Researcher: Two sequences to begin with. The target is a putative phage head-tail adaptor of the SPP1 family, from Bacillaceae, possibly one domain of the full protein: MNIGRLKHRISLIEEVQTETTNGFKQKEWVEVKKTWSDIHTYQRSKKVENDKEFEEVTIVFTLRYQTINKNHRIRYQGKDFIIQSVQDKTFEKRFLEVSASEVV
Researcher: The starting binder is a 66-residue minibinder: SREAFFDQAYDIYDAGLSEKEKRAFLRLARRFGIELSPRILRSLRKIKTDEQVAKFLVLLFEEYAQ

Co-folded model of the target and the binder:
Amino acid sequence: MNIGRLKHRISLIEEVQTETTNGFKQKEWVEVKKTWSDIHTYQRSKKVENDKEFEEVTIVFTLRYQTINKNHRIRYQGKDFIIQSVQDKTFEKRFLEVSASEVV
Amino acid sequence: SREAFFDQAYDIYDAGLSEKEKRAFLRLARRFGIELSPRILRSLRKIKTDEQVAKFLVLLFEEYAQ
């Protein structure tokens, strides 16, 4: 892993409960920190009935080692991504590979 | 080590893009005994956006990682 490849600044966001001025409780996703990331896309073919194929795209964010889990989401360029997995592939506690998919 | 230098440079620029981060980076370079080239210094001075930080970090890696 080449550390100089982390070229994209992303936001880690968490869901928090807030109250409106009327006392109504609501949930929103708020930024808790920003961090630098590499970004890769992986395509998989997905066959759908009626002879149409759909490509499923998984986004992998490579981050420096830090606290991140499935309670977080990633916000980047105005898009939110649901975290599917977090993996330290080398067990060295240096980098994390975070698989995610875009929220529609 | 060179890895530690870059890791700490990323830590600095995780936090922000202000003059505070520029001063922290300059202290980091001095602590690691790294003399910054004019090219690197110009890139550092221009930082106002995330894209400019990315360019700065790439240039830094190109000049000092080898």
Researcher: Where on the target does it sit, and what holds it there?

Modeller: The site combines a greasy patch (I3, L6, W36, F95) with a strongly basic rim (K7, R9, K33, K34, R64, R94), plus N2, G4 and T35. Two binder helices cover it. On helix 1, E3 pairs with R94, D7 and D11 pair with R64, F6 and Y10 cover I3, and D14 reaches R64, T35 and W36. On helix 4, D50 pairs with R9, V53 lies against W36, A54 against K7, and F61 against N2 and I3. Everything said here about structure or binding is a computer's prediction; none of it has been measured.

Researcher: Start with helix 1. Is predicted binding impaired by Y10S+D11F+Y13I?

Modeller: Yes, impaired, by the prediction. In the starting design, the Y10 side chain hydrogen-bonds to the backbone of I3 and L6 and also touches W36 and R64. D11 forms a salt bridge with R64, and the backbone of Y13 hydrogen-bonds to W36. The model can't place the variant reliably, so its new contacts are unknown. Serine is far smaller than tyrosine, which may matter, but the three substitutions can't be separated. The starting design remains the running best.

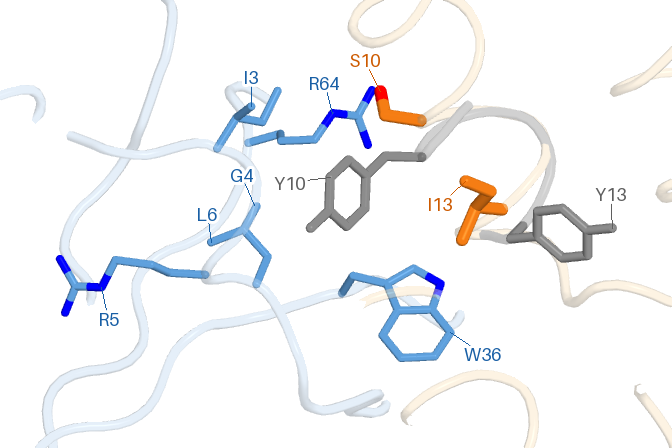
Y10S and Y13I laid onto the earlier design's pose, near target residues I3, G4, R5, L6, W36 and R64; the old side chains are gray, the new ones orange and the target's residues blue. The close-ups each come from a single predicted structure, whose polar contacts are dashed; a bond that most other predictions lack is treated as absent in the text.

Researcher: On helix 4, if A54S were the only difference from the running best, would predicted binding remain the same?

Modeller: Yes, it should remain about the same. A54 rests against the target's K7. S54 instead hydrogen-bonds through its side chain to the K7 backbone and touches W36. Serine is only slightly larger than alanine, so a modest exchange of contacts with little net effect is plausible. The starting design is kept.

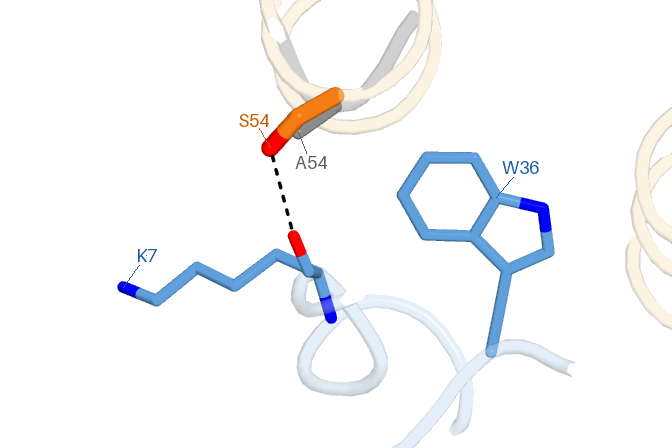
A54S beside target residues K7 and W36.

Researcher: Back to helix 1. Would the binder be expected to bind better or worse after D14P?

Modeller: Worse, apparently. D14 is busy: its backbone hydrogen-bonds to R9, while its side chain hydrogen-bonds to T35 and to the W36 backbone and pairs with R64. With P14, no dependable pose emerges. Proline's side chain has no polar group to replace those hydrogen bonds, and proline often disturbs helices, so a loss is understandable. The starting design stays in place.

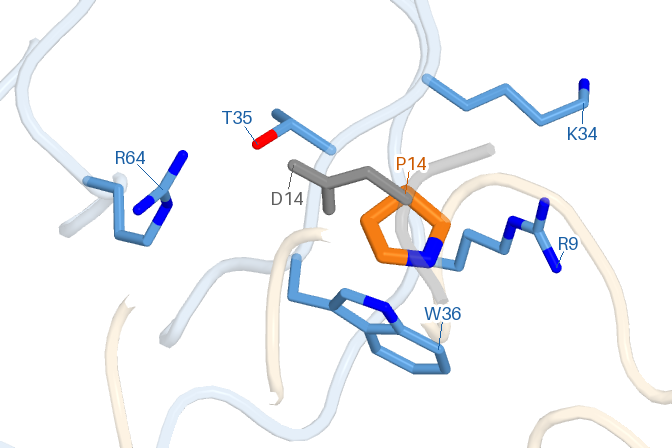
D14P beside target residues R9, K34, T35, W36 and R64.

Researcher: How would D11Y change the binder's predicted engagement with the target?

Modeller: It is expected to strengthen engagement. D11 gives up its salt bridge with R64; Y11 lies against R64 instead, and its side chain hydrogen-bonds to the Y65 backbone. Nearby, E3 gains contact with R94, Y10 loses I3, and D14 trades its pairing with R64 for one with K33. The larger aromatic side chain probably makes up for the lost charge pair. The design with D11Y becomes the running best.

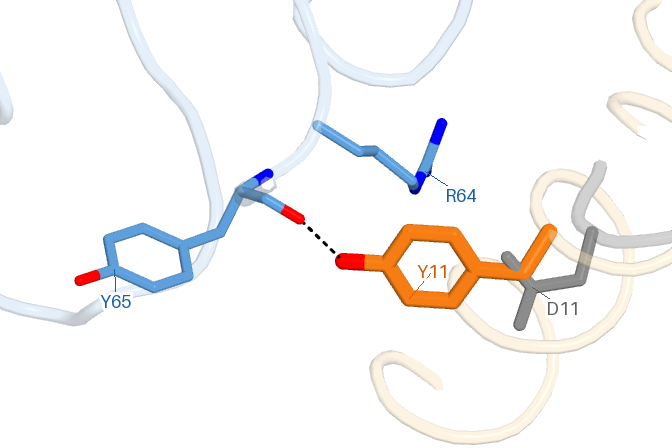
D11Y beside target residues R64 and Y65.

Researcher: I'd like to know whether D7M, added to that, tends to improve or spoil predicted binding.

Modeller: It tends to spoil it, according to the model. D7 pairs with both R64 and R94. M7 drops those salt bridges and touches I3, R64, R94 and F95. Y10 regains I3 but loses R64, Y11 loses its hydrogen bond to the Y65 backbone, and D14 swaps K33 back for R64. On this background, the greasy contacts seem not to repay the lost polar ones. The design with D11Y remains the running best.

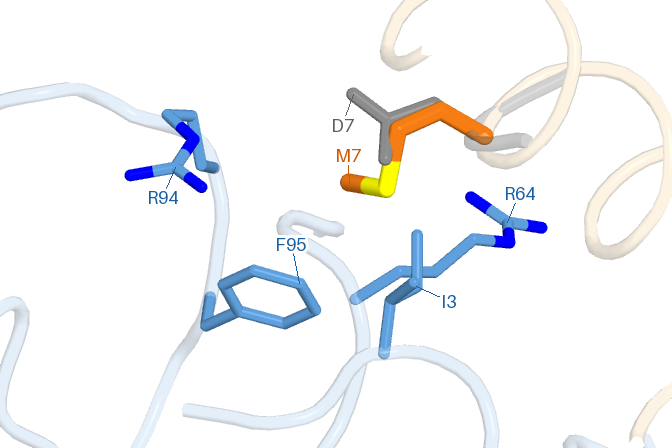
D7M beside target residues I3, R64, R94 and F95.

Researcher: Is predicted binding impaired by E3M?

Modeller: Yes, it is predicted to be impaired. E3, near the start of helix 1, forms a salt bridge with the target's R94 and lies against it. The model offers no trustworthy placement for M3. Methionine is nonpolar, so it gives the arginine no polar partner, which probably contributes. The design with D11Y is still the one to beat.

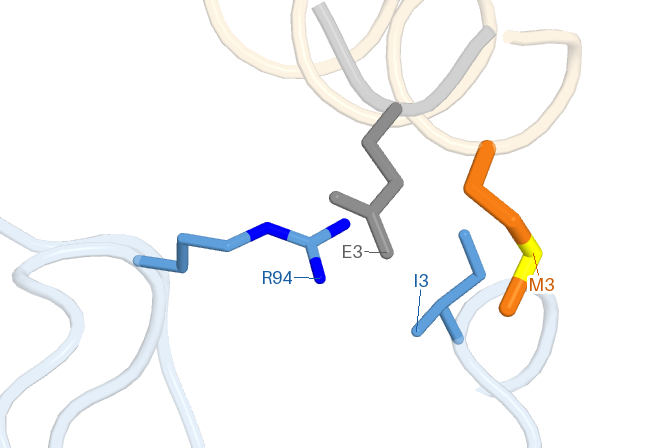
E3M beside target residues I3 and R94.

Researcher: Now D7M+Y11D+F61V, which returns position 11 to aspartate. If these were the only differences from the running best, would predicted binding remain the same?

Modeller: No, it should increase, and by a large margin. M7 replaces the salt bridges of D7 with contacts to I3, R64, R94 and F95. D11 restores the salt bridge with R64, at the cost of Y11's contacts. On helix 4, F61 touches G4, while V61 touches I3 and G4. D14 now pairs with both K33 and R64, Y10 regains I3, and V58 reaches K7. D7M was predicted to hurt when Y11 was present, so the gain may depend on the combination; no single substitution can claim it. This triple variant is the new running best.

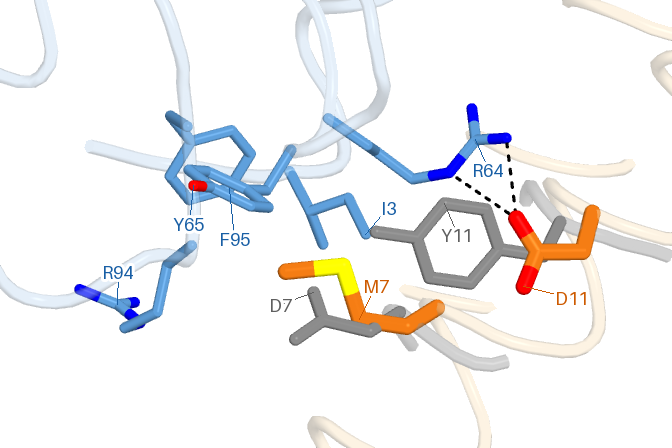
D7M and Y11D beside target residues I3, R64, Y65, R94 and F95.

Researcher: Would the binder be expected to bind better or worse after D14F+D50R+A54R?

Modeller: Much worse, by the prediction. D14 holds hydrogen bonds to T35 and W36 and salt bridges with K33 and R64; D50 pairs with R9; A54 touches K7 and W36. The variant has no reliable pose. Two new arginines beside a basic surface probably bring repulsion, though the share of each substitution is unknown. The running best is unchanged.

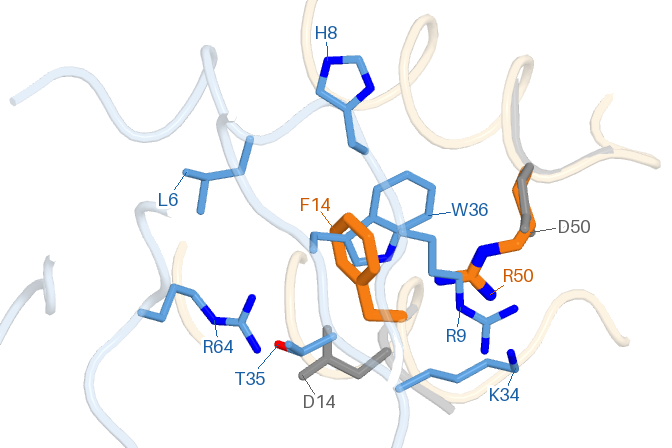
D14F and D50R laid onto the earlier design's pose, near target residues L6, H8, R9, K34, T35, W36 and R64.

Researcher: Take position 14 alone, then. How would D14S change the predicted engagement?

Modeller: It is expected to weaken engagement severely. S14 keeps only the backbone hydrogen bond to R9. Gone are the side chain's hydrogen bonds to T35 and the W36 backbone, its salt bridges with K33 and R64, and its contact with K34. Y10 also loses R64. Serine is polar but shorter, and probably can't reach the same partners. The triple variant remains the running best.

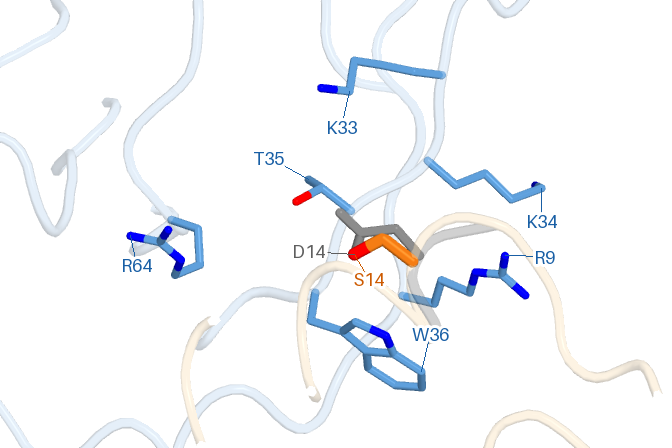
D14S beside target residues R9, K33, K34, T35, W36 and R64.

Researcher: And Y10F+D14E+L57V: does that set tend to improve or spoil predicted binding?

Modeller: It tends to spoil it, and badly, in the model's view. Y10 hydrogen-bonds to the I3 backbone and covers I3, L6, W36 and R64. D14 has its full set of polar contacts, and L57 only grazes W36. No dependable pose is available for the variant. Phenylalanine lacks the hydroxyl of tyrosine, and glutamate is longer than aspartate; either could matter, but the predictions don't say which does. The running best stands.

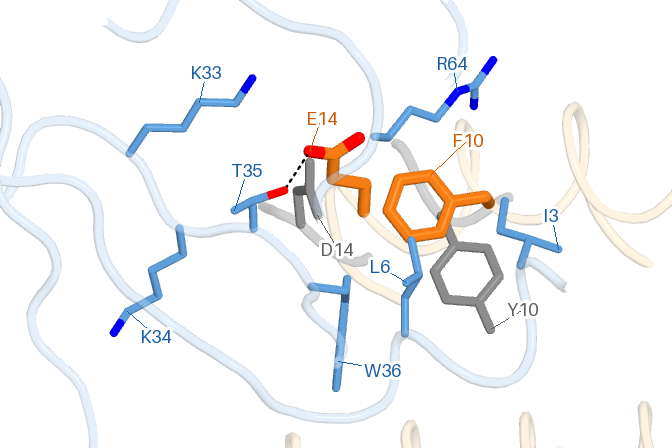
Y10F and D14E beside target residues I3, L6, K33, K34, T35, W36 and R64.

Researcher: Is predicted binding impaired by M7R+Y13M+V53T?

Modeller: Yes, strongly impaired, the model suggests. M7 lies across I3, R64, R94 and F95, whereas R7 has only slight contact with I3 and R64. M13 keeps the backbone hydrogen bond to W36, and T53 still touches W36. L57 gains W36, but D14 loses K33 and V58 loses K7. A positive charge facing R64 and R94 is a likely contributor, though the three changes come together. The running best is kept.

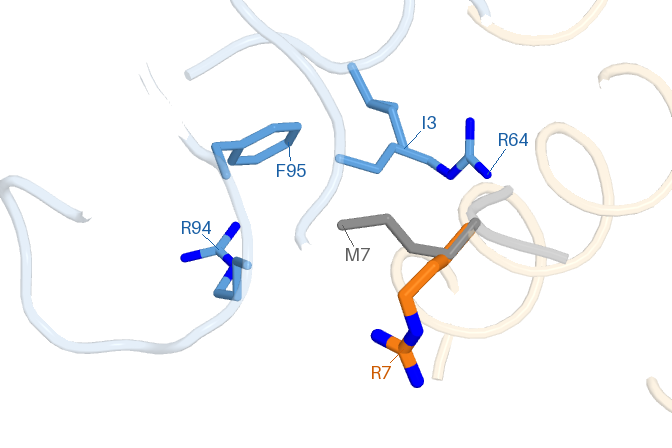
M7R beside target residues I3, R64, R94 and F95.

Researcher: If Y10M+D11E+A54D were the only differences from the running best, would predicted binding remain the same?

Modeller: No, it should decrease sharply. The binder also settles in a different pose. M10 touches G4, L6 and W36 but loses I3, R64 and the hydrogen bond to the I3 backbone. E11 touches I3 instead of pairing with R64. D54 hydrogen-bonds to T35 and to the W36 backbone, in place of A54's contacts with K7 and W36. With the whole pose shifted, the contacts don't show which substitution is responsible. The triple variant is still the running best.

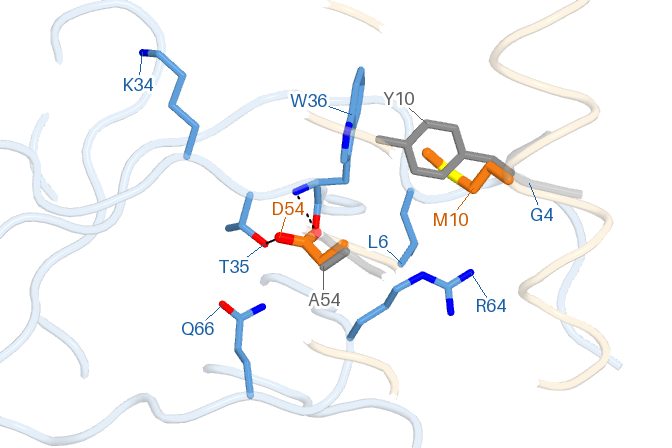
Y10M and A54D, with the old binder laid onto the new pose, near target residues G4, L6, K34, T35, W36, R64 and Q66.

Researcher: Would the binder be expected to bind better or worse after Y13F+Q52D+V58P?

Modeller: Better, by the prediction. F13 keeps the backbone hydrogen bond to W36 that Y13 makes. Position 52 has no steady target contact before or after. V58 touches K7, while P58 touches both K7 and G4. That small added contact may help, but the contacts explain little of the gain, and it can't be assigned to one substitution. This design is now the running best.

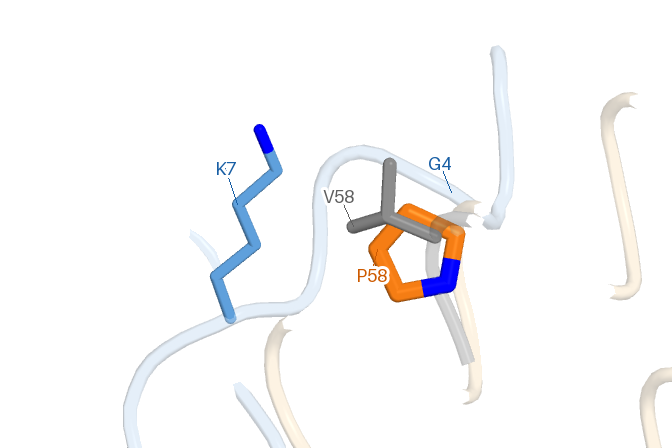
V58P beside target residues G4 and K7.

Researcher: How would Y10Q, on its own, change the predicted engagement?

Modeller: It is expected to weaken engagement drastically. Y10 covers I3, L6, W36 and R64 and hydrogen-bonds to the I3 backbone. Q10 gets no reliable placement. Glutamine is polar but has no aromatic ring, so it is probably a poor substitute on this greasy patch. The running best doesn't change.

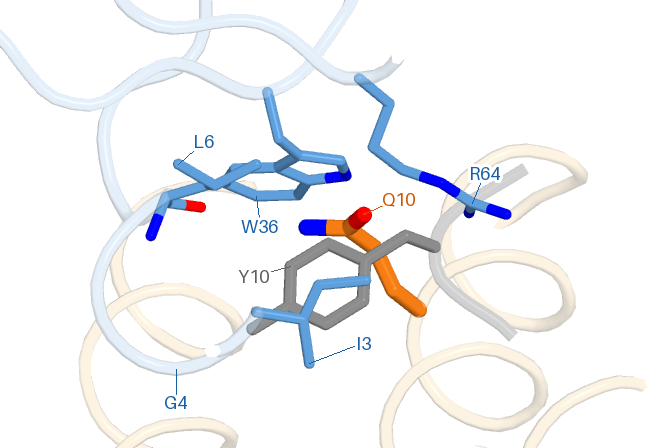
Y10Q beside target residues I3, G4, L6, W36 and R64.

Researcher: Does D14N tend to improve or spoil predicted binding?

Modeller: It seems to do neither; predicted binding is about the same. N14 loses the salt bridges with K33 and R64 and the contact with K34. It keeps the backbone hydrogen bond to R9 and the side chain's hydrogen bonds to T35 and the W36 backbone. M7 loses F95, and Y10 loses R64. Asparagine is close to aspartate in size but uncharged, so the retained hydrogen bonds may matter more than the charge. The running best stays with D14.

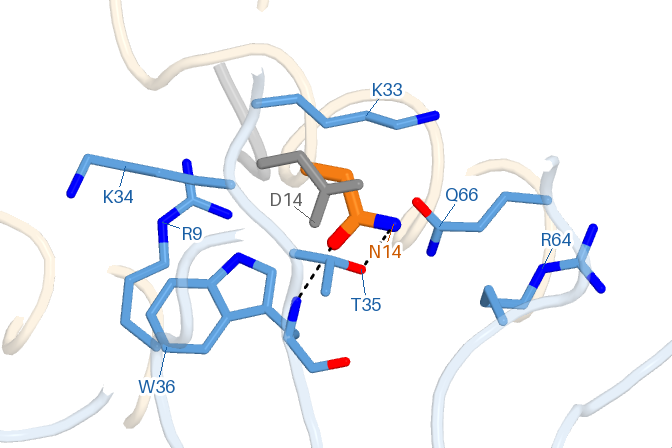
D14N beside target residues R9, K33, K34, T35, W36, R64 and Q66.

Researcher: Is predicted binding impaired by E3Q?

Modeller: No, it is predicted to be roughly preserved. E3 forms a salt bridge with R94, and Q3 has only a faint contact there. Glutamine is similar in size and still polar, so the full charge seems dispensable here. E3 is retained in the running best.

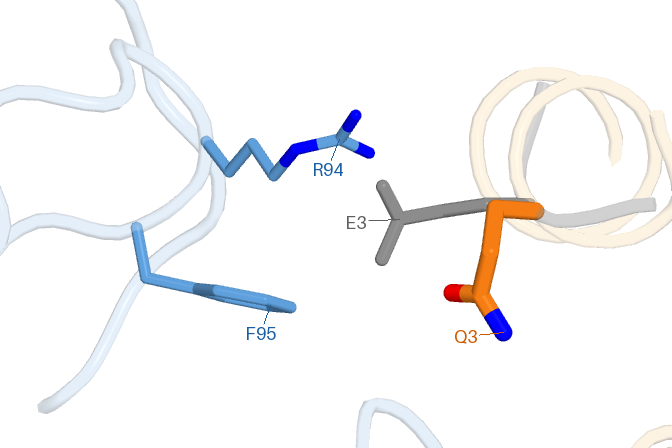
E3Q beside target residues R94 and F95.

Researcher: If D11Q were the only difference from the running best, would predicted binding remain the same?

Modeller: Yes, about the same. D11 forms a salt bridge with R64, which Q11 touches only lightly. Losing that charge pair appears to cost little, perhaps because D14 also pairs with R64. D11 stays.

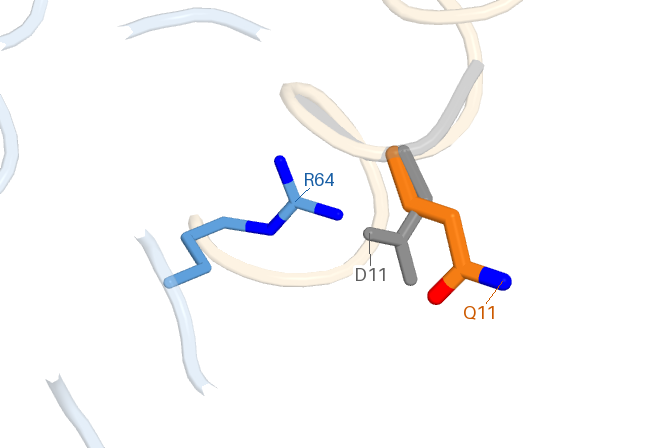
D11Q beside target residue R64.

Researcher: Which design finishes on top, then?

Modeller: The one carrying D7M+Y13F+Q52D+V58P+F61V relative to the start, predicted to bind far better than the starting design: SREAFFMQAYDIFDAGLSEKEKRAFLRLARRFGIELSPRILRSLRKIKTDEDVAKFLPLLVEEYAQ

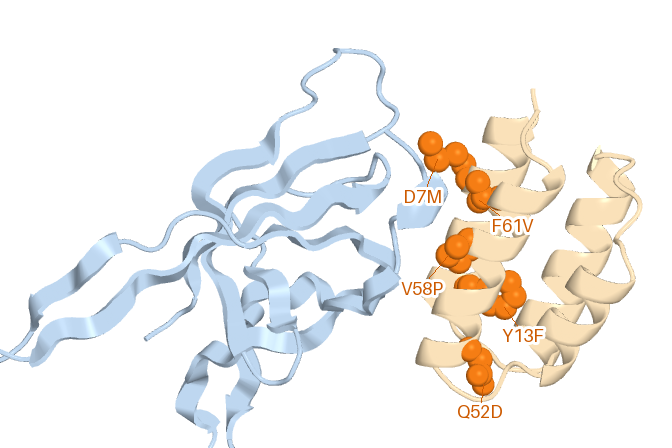
The whole final complex, target pale blue and binder pale orange, with the side chains that differ from the start as orange spheres.

Researcher: What does this target want from a binder?

Modeller: The predictions favor a large aromatic at position 10, over I3, L6 and W36. Tyrosine is the only residue there that holds up: glutamine fails alone, and serine, phenylalanine and methionine all sit in losing combinations. Position 14 needs a short side chain that can hydrogen-bond to T35 and the W36 backbone. Aspartate and asparagine both serve, while serine and proline do not.

Researcher: And the basic rim?

Modeller: Acidic residues suit it, but not every salt bridge is essential. At position 3, glutamate or glutamine is tolerated and methionine is not. Position 11 is forgiving: aspartate and glutamine score alike in the final setting, and tyrosine helped in the starting one. Position 7 depends on its surroundings, since methionine hurt beside Y11 but belongs to the far better combination with D11 and V61.

Researcher: What about helix 4, and what should be avoided?

Modeller: Helix 4 plays a supporting role: D50 pairs with R9, V53 and A54 lie against W36, and small nonpolar residues at 58 and 61 fit near G4. Serine at 54 is neutral. The predictions advise against adding positive charge facing R9, R64 or R94, since both sets containing new arginines fare far worse, though neither isolates the arginines. They also advise against giving up Y10's ring or D14's hydrogen bonds.